A binder for this site on 6,7-dimethyl-8-ribityllumazine synthase from Alphaproteobacteria had to suit two kinds of chemistry at once. Loops offered greasy side chains and backbone groups able to hydrogen-bond, while nearby helices presented charges, mostly negative, that are costly to strip of water. The structures and binding effects described here all came from computation, not experiment.

Target sequence: MVTQVLIIEAPFYHHITEQLVAGAVAKLEEAGVSFDHITVPGAFEIPGVIAFSELAQENHPIASRHYSGYIALGCVIRGETSHYDYVAGESCRALMNLTLEGVAIGNGILTVENEAQALVRAGVDQKNKGGDAAEACLRMIGVRDSLMQGRI

Starting design: QIPAEEALKELSALEKELAEKIKTTTNPELKEKYEHFYRAVEHMQRKAFVEKNRPGGNGYIPEEQMNLVIREAKKLLAEPQ

Predicted structure:
């Protein structure tokens, strides 16, 4: 399969995001999709990587790696300050803006009230939200391609 | 700038030819190059499609990078296997 995606991980809570990554990778391998994996400090940085990648592909199309879609993986746990609201809200808004420009994104950034909620959602044998994000990314690639070719 | 519709025609032809080369080549290094250019062409198709259908757009796209991809893909396809 020629499809290639970029996993962008914000491993601030590594024990949680490693489950998200494991779930996403399992889905990609099942689908025969190749991928690259990059880490950033926090969920706030994830949309910027996608924007950088899209700009690189546009401005240096021969030298750049090309991605059909992106998988955003991270975890934001509500704390005692408004930091949670900024990170969760602005990350989600930025990802939505990118999707409206034709970028296929699977959003696996967990926004939760506590660690227990995160663990249940990330667990590959539980809610497996990392796997869901990979599946969403692949589905959106397919929907975009089908609509562009008039097949749906 | 070039018309997005004209670019899409060129890119569609290149995509089909690259896809055939990917299926038939036995050289792993060439296969990787064909796959790379297939992805580049697919990205340009996406950009052209978005711009062709953008509300308020004129159906034109930047030509420098589009022409570069088309030219380099044609050079690759013309090389002996």
């Amino acid at each position: 399969m020629v499809t290639q995606v970029l996993i962008i991980e914000a491993p601030f809570y590594h024990h949680i995001t490693e489950q998200l990554v494991a779930g996403a990778v399992a889905k990609l391998e099942e689908a025969g999709v190749s991928f690259d994996h990059i880490t950033v400090p926090g969920a706030f940085e994830i949309p910027g990587v996608i924007a950088f990648s899209e700009l690189a592909q546009e401005n240096h199309p021969i030298a750049s790696r090309h991605y059909s879609g992106y998988i955003a993986l991270g975890c934001v746990i509500r704390g005692e300050t408004s930091h949670y609201d900024y990170v969760a809200g602005e990350s989600c808004r930025a990802l939505m803006n990118l999707t409206l420009e034709g970028v296929a994104i699977g959003n696996g950034i967990l926004t939760v009230e506590n660690e227990a909620q995160a663990l249940v959602r990330a667990g590959v044998d539980q809610k497996n939200k990392g796997g869901d994000a990979a599946e969403a990314c692949l589905r959106m690639i397919g929907v975009r391609d089908s609509l562009m070719q008039g097949r749906i | 700038q070039i018309p997005a519709e004209e670019a899409l025609k060129e890119l569609s032809a290149l995509e089909k030819e690259l896809a055939e080369k990917i299926k038939t080549t036995t050289n792993p290094e060439l296969k990787e190059k064909y796959e790379h250019f297939y992805r580049a062409v697919e990205h340009m198709q996406r950009k052209a499609f978005v711009e062709k259908n953008r509300p308020g757009g004129n159906g034109y796209i930047p030509e420098e990078q589009m022409n570069l991809v088309i030219r380099e893909a044609k050079k690759l396809l013309a090389e002996p296997q």

The 81-residue minibinder met the target mainly through helix 2, supported by a loop and helix 3. Each round tested a mutation in the running best, initially the starting design.

## Round 1: F49→W

With F49→W applied, predicted binding was maintained. On binder helix 2, phenylalanine had rested against target M148. Tryptophan kept that contact and added a hydrogen bond to the M148 backbone, but this brought no evident benefit, and the mutation was set aside.

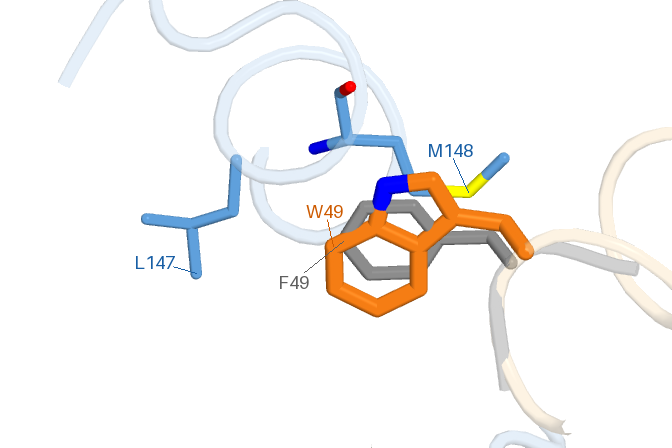
F49→W beside target L147 and M148, with the old side chain gray, the new one orange and target residues blue. Each close-up shows one of several predicted models, with close polar atoms joined by dashes; some don't hold up in repeat predictions, and the text doesn't count them.

## Round 2: R54→H

For the R54→H variant, the modelled affinity held steady. This binder loop position traded a salt bridge with target E101 for a hydrogen bond to the backbone of target L100. Binder H43 also switched its hydrogen bond from target Q57 to E54. Gains and losses may have cancelled; arginine stayed.

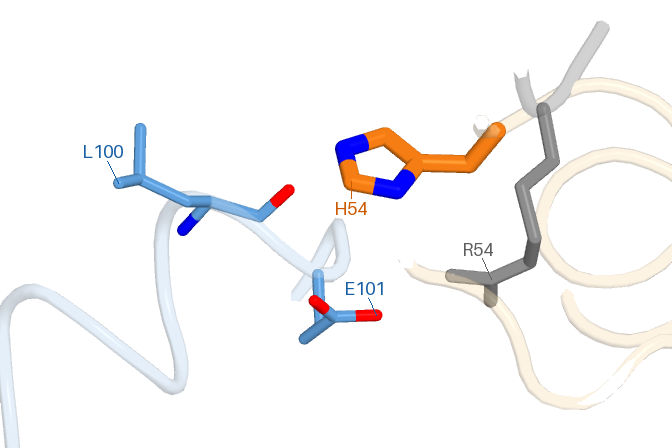
R54→H near target L100 and E101.

## Round 3: Y38→F

Y38→F was evaluated for its effect on binding, and the prediction was neutral. Either ring lay against target V2 from helix 2, suggesting that the tyrosine hydroxyl contributed little. The running best was unchanged.

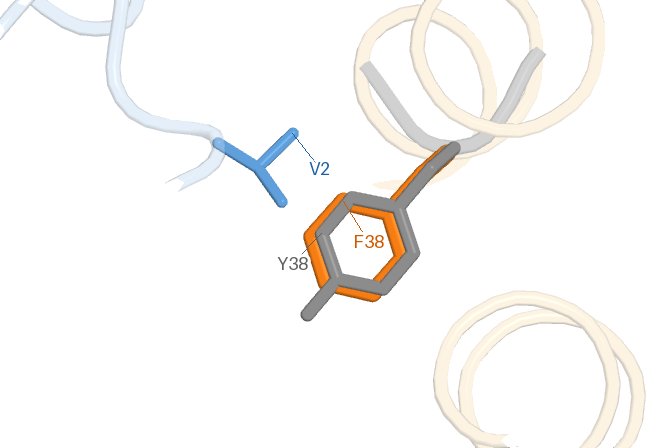
Y38→F next to target V2.

## Round 4: V50→I

V50→I was expected to leave binding as it was. Valine, on helix 2, only grazed target E101, and the longer isoleucine merely brushed E101 and G102. The added carbon apparently found little to bury against. Binder H43 and R46 lost polar contacts without an evident net cost, and valine was retained.

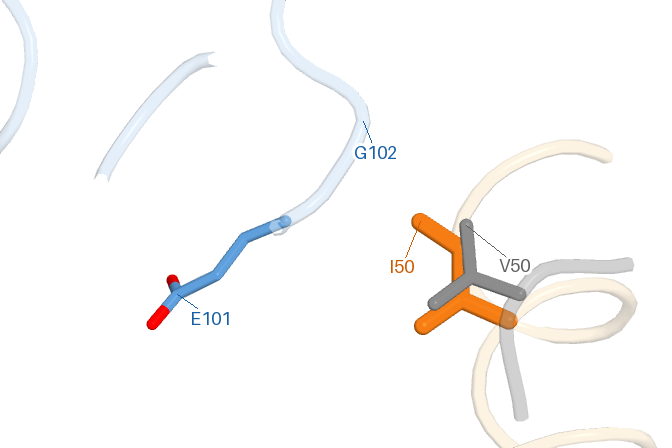
V50→I near target E101 and G102.

## Round 5: F49→Y

With F49→Y applied, binding was predicted to stay about the same. Tyrosine leaned on target M148 as phenylalanine and tryptophan had, so any of these aromatic faces seemed adequate beside the flexible methionine. The starting design remained the running best.

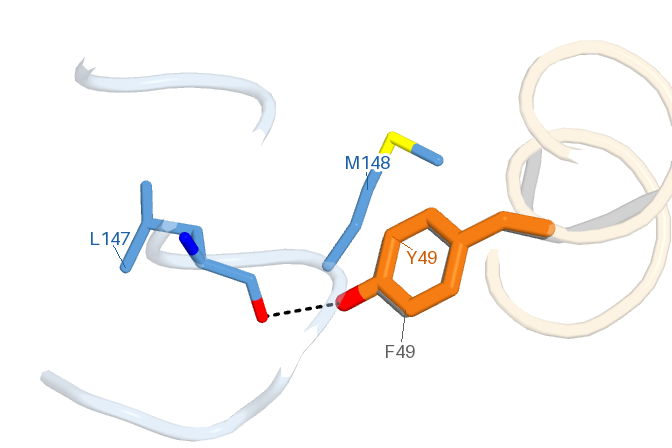
F49→Y beside target L147 and M148.

## Round 6: K47→N

For the K47→N variant, the computed affinity improved. Lysine, on helix 2, had formed a salt bridge with target E58, whereas asparagine made no persistent target contact. Meanwhile, binder H43 gained a hydrogen bond to target E54, and binder Q65 lost touch with target N59.

An exposed salt bridge can earn little once desolvation and the immobilization of a long side chain are paid for. The shorter residue may also have let its neighbors settle better. This variant became the running best.

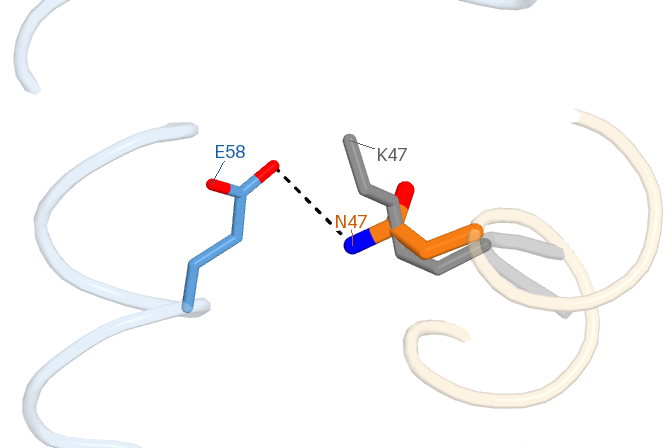
K47→N opposite target E58.

## Round 7: H43→F

H43→F was assessed next, and the predicted effect was favorable. Histidine, on helix 2, had hydrogen-bonded to target E54 and Q57. Phenylalanine gave up those bonds and nestled against target Q57, E58 and H66. Binder R46 gained a hydrogen bond to the backbone of target Y67, and binder N47 now touched target E58, although binder E51 also approached that like charge.

Glutamine and glutamate have nonpolar stems, and covering these with a hydrophobic ring was plausibly worth more than bonding to their tips. The mutation joined K47→N in the running best.

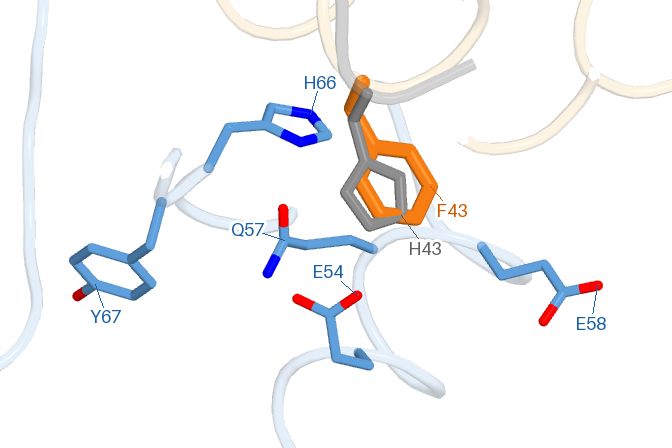
H43→F among target E54, Q57, E58, H66 and Y67.

## Round 8: Q65→F

Q65→F was expected to weaken binding greatly. Glutamine, on helix 3, had lain against target P61, but the variant could not be placed reliably on the target. Aromatic rings often pair well with proline; this one may have been too bulky or rigid for the space. Glutamine stayed.

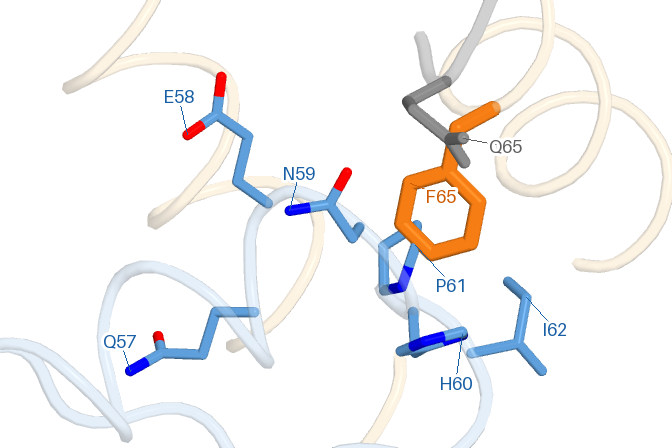
Q65→F laid onto the earlier design's pose, near target N59, H60, P61 and I62.

## Round 9: N58→S

With N58→S applied, predicted binding was reduced. Neither residue at this binder loop position had a lasting target contact, so direct interactions did not explain the result. Binder R46, N47 and V50 lost contacts with target Y67, E58 and E101, respectively, perhaps because asparagine had helped shape the loop. The mutation was dropped.

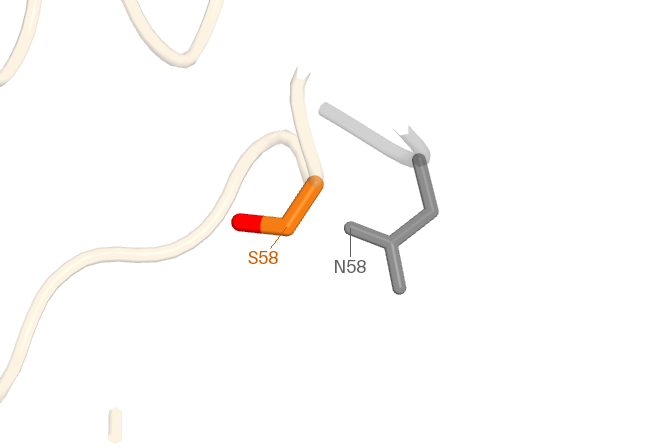
N58→S, with no target residue close enough to be drawn.

## Round 10: R46→Y

For the R46→Y variant, the modelled affinity declined steeply. From helix 2, arginine had formed a salt bridge with target E54 and a hydrogen bond to the target's Y67 backbone, despite the nearby positive charge of target R144. Tyrosine still lay against target R144 and M148, reached G102 and bonded to the E101 backbone, but lost both original polar links. Arginine's charge and reach probably mattered together, and it was kept.

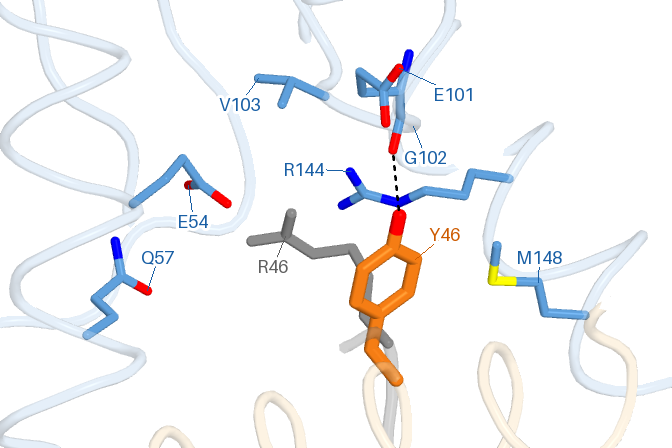
R46→Y among target E54, E101, G102, R144 and M148.

## Round 11: A40→Y

A40→Y was tested, and the prediction was strongly unfavorable. Alanine, on helix 2, had sat against target H66. Tyrosine touched target P61 as well, but binder F43 lost H66, binder M44 lost P61, and binder R46 lost its bond to target Y67. The large ring seemed to act as a wedge, gaining contact at its neighbors' expense, so it was not adopted.

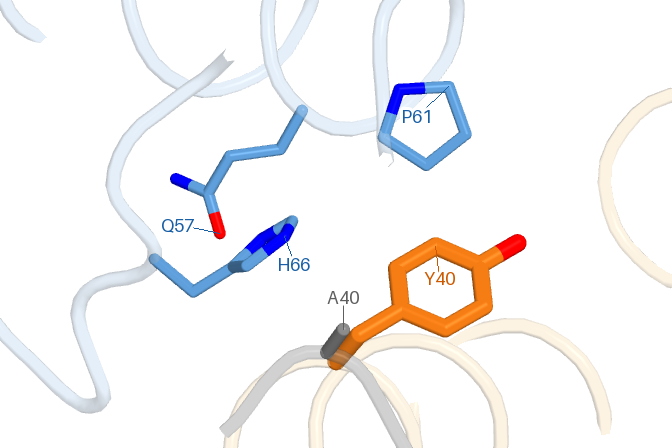
A40→Y near target Q57, P61 and H66.

## Round 12: M44→A

M44→A was expected to weaken binding. Methionine had reached from helix 2 to target P61, whereas alanine fell short, and binder N47 also lost contact with target E58. Truncation probably left part of the proline's nonpolar ring uncovered. Methionine remained.

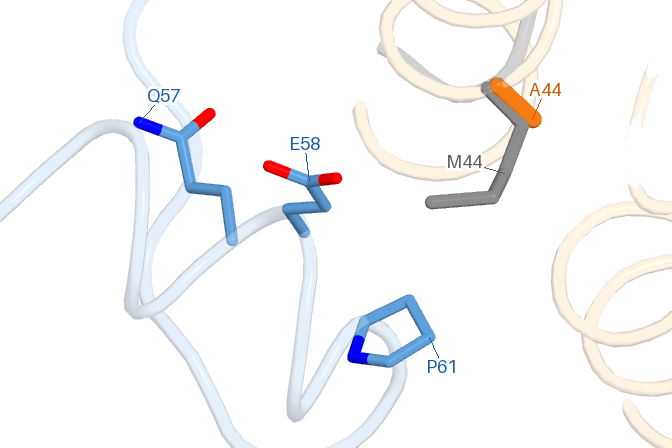
M44→A near target Q57, E58 and P61.

## Round 13: F43→L

With F43→L applied, computed binding fell sharply. Leucine still met target Q57 and H66 but missed E58, while binder M44 lost target P61 and binder R46 lost its bond to target Y67. Hydrophobicity alone appeared insufficient: the position seemed to need phenylalanine's broad, flat face, which was preserved.

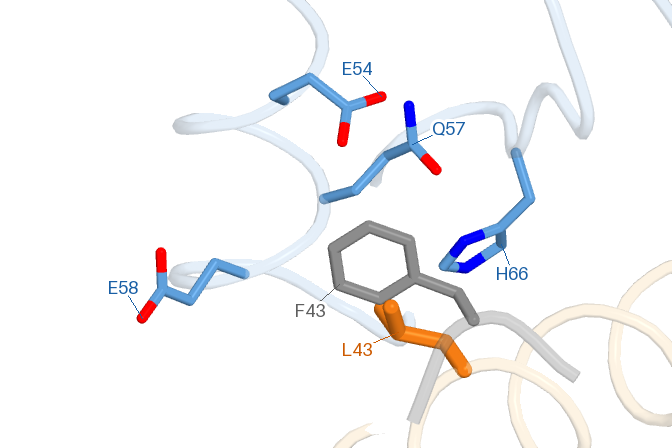
F43→L among target E54, Q57, E58 and H66.

## Round 14: A40→I

For the A40→I variant, the predicted affinity dropped markedly. Where alanine had fitted against target H66, isoleucine left the complex without a trustworthy arrangement. Together with the tyrosine result, this suggested a space too tight for bulk, whether aromatic or branched. Alanine stayed.

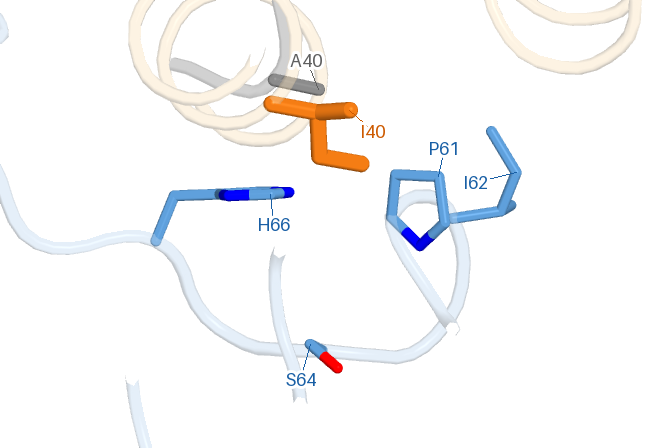
A40→I laid onto the earlier design's pose, near target P61, I62, S64 and H66.

## Round 15: R39→Q

R39→Q was evaluated, and the computed verdict was strongly unfavorable. Arginine, on helix 2, had hydrogen-bonded to the backbone of target V2 and stretched across V2, Q4 and H66. Glutamine kept the bond and the H66 contact but no longer covered V2 or Q4. Even a new bond from binder Q65 to the target's N59 backbone did not compensate. Arginine, whose length likely mattered, was retained.

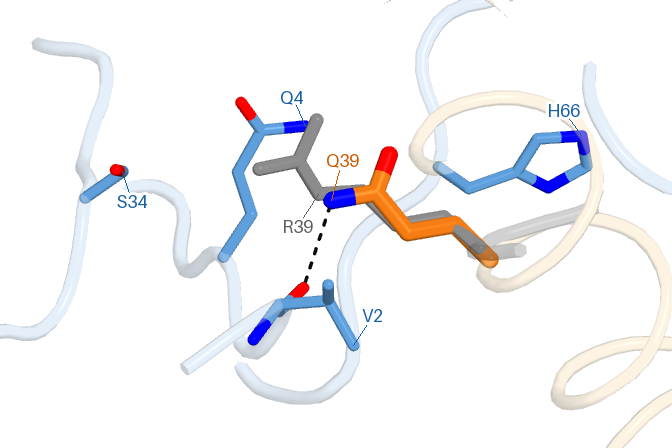
R39→Q near target V2, Q4, S34 and H66.

## Round 16: E72→D

E72→D was expected to weaken binding severely. Glutamate, on helix 3, had rested on target I62, which aspartate hardly reached. Binder F37 lost I62 too, and binder R46 and N47 lost contacts with target Y67 and E58. Since the charge was unchanged, the likely cause was the missing methylene, perhaps compounded by aspartate's lower helix propensity. Glutamate stayed.

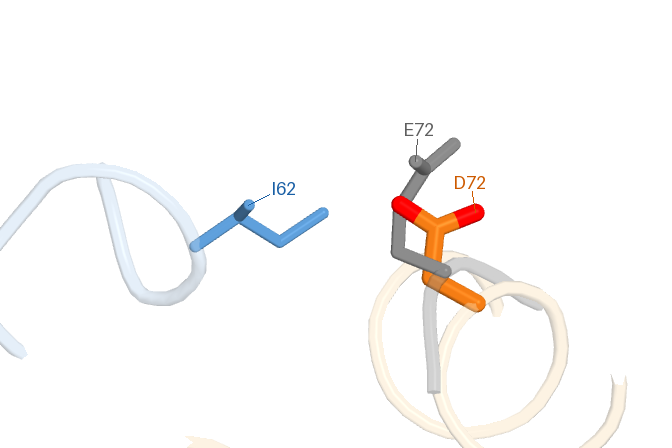
E72→D beside target I62.

## Round 17: H36→W

With H36→W applied, predicted binding was greatly reduced. Histidine, on helix 2, had hydrogen-bonded to the backbone of target I62, but the variant had no dependable binding mode. The larger indole may have been unable to make that bond without crowding the target loop, and it was not carried forward.

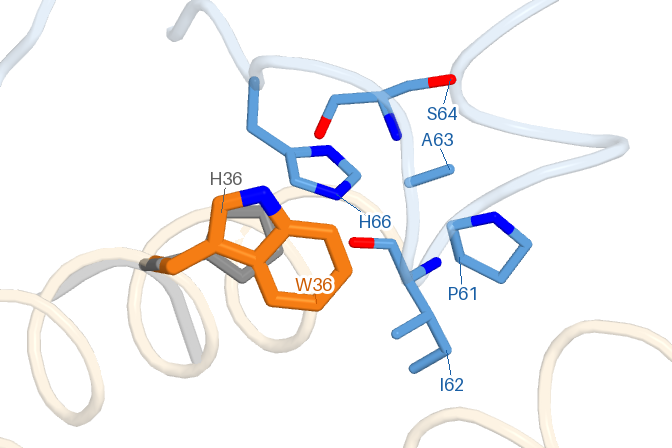
H36→W laid onto the earlier design's pose, near target P61, I62, A63, S64 and H66.

## What the predictions favored

The best design overall came from round 7 and carried K47→N + H43→F. Its interface was modelled with confidence, and its predicted binding was far better than that of the starting design.

Final design: QIPAEEALKELSALEKELAEKIKTTTNPELKEKYEHFYRAVEFMQRNAFVEKNRPGGNGYIPEEQMNLVIREAKKLLAEPQ

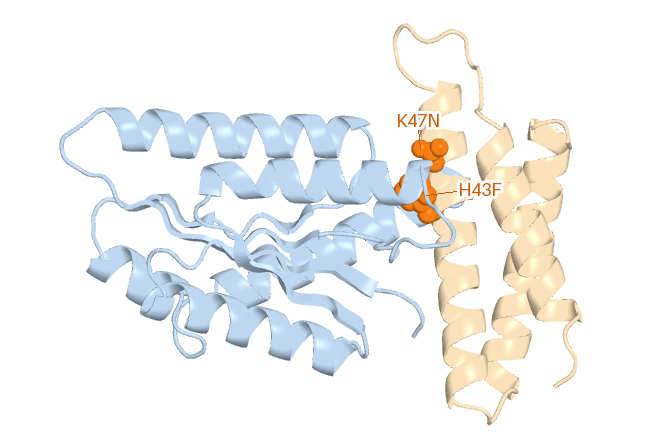
The whole final complex, with the target pale blue, the binder pale orange and the side chains that differ from the start as orange spheres.

The predictions favored a close fit around target P61, I62 and H66. On the binder, this meant histidine at 36 for a backbone hydrogen bond, a small alanine at 40, and a broad, nonpolar phenylalanine at 43. M44, Q65 and E72 supplied flexible side chains long enough to reach the target loop. Arginines flanked this center, with binder R39 spanning target V2 and Q4, and binder R46 engaging target E54 and the Y67 backbone.

Asparagine was preferred to lysine at binder position 47 and to serine at 58, while positions 38, 49, 50 and 54 tolerated the mutations tried without gaining from them. The changes to avoid were added bulk at 36, 40 or 65, shorter side chains at 39, 44 or 72, leucine at 43 and tyrosine at 46. In these models, the target rewarded well-fitted side chains more consistently than additional polar bonds.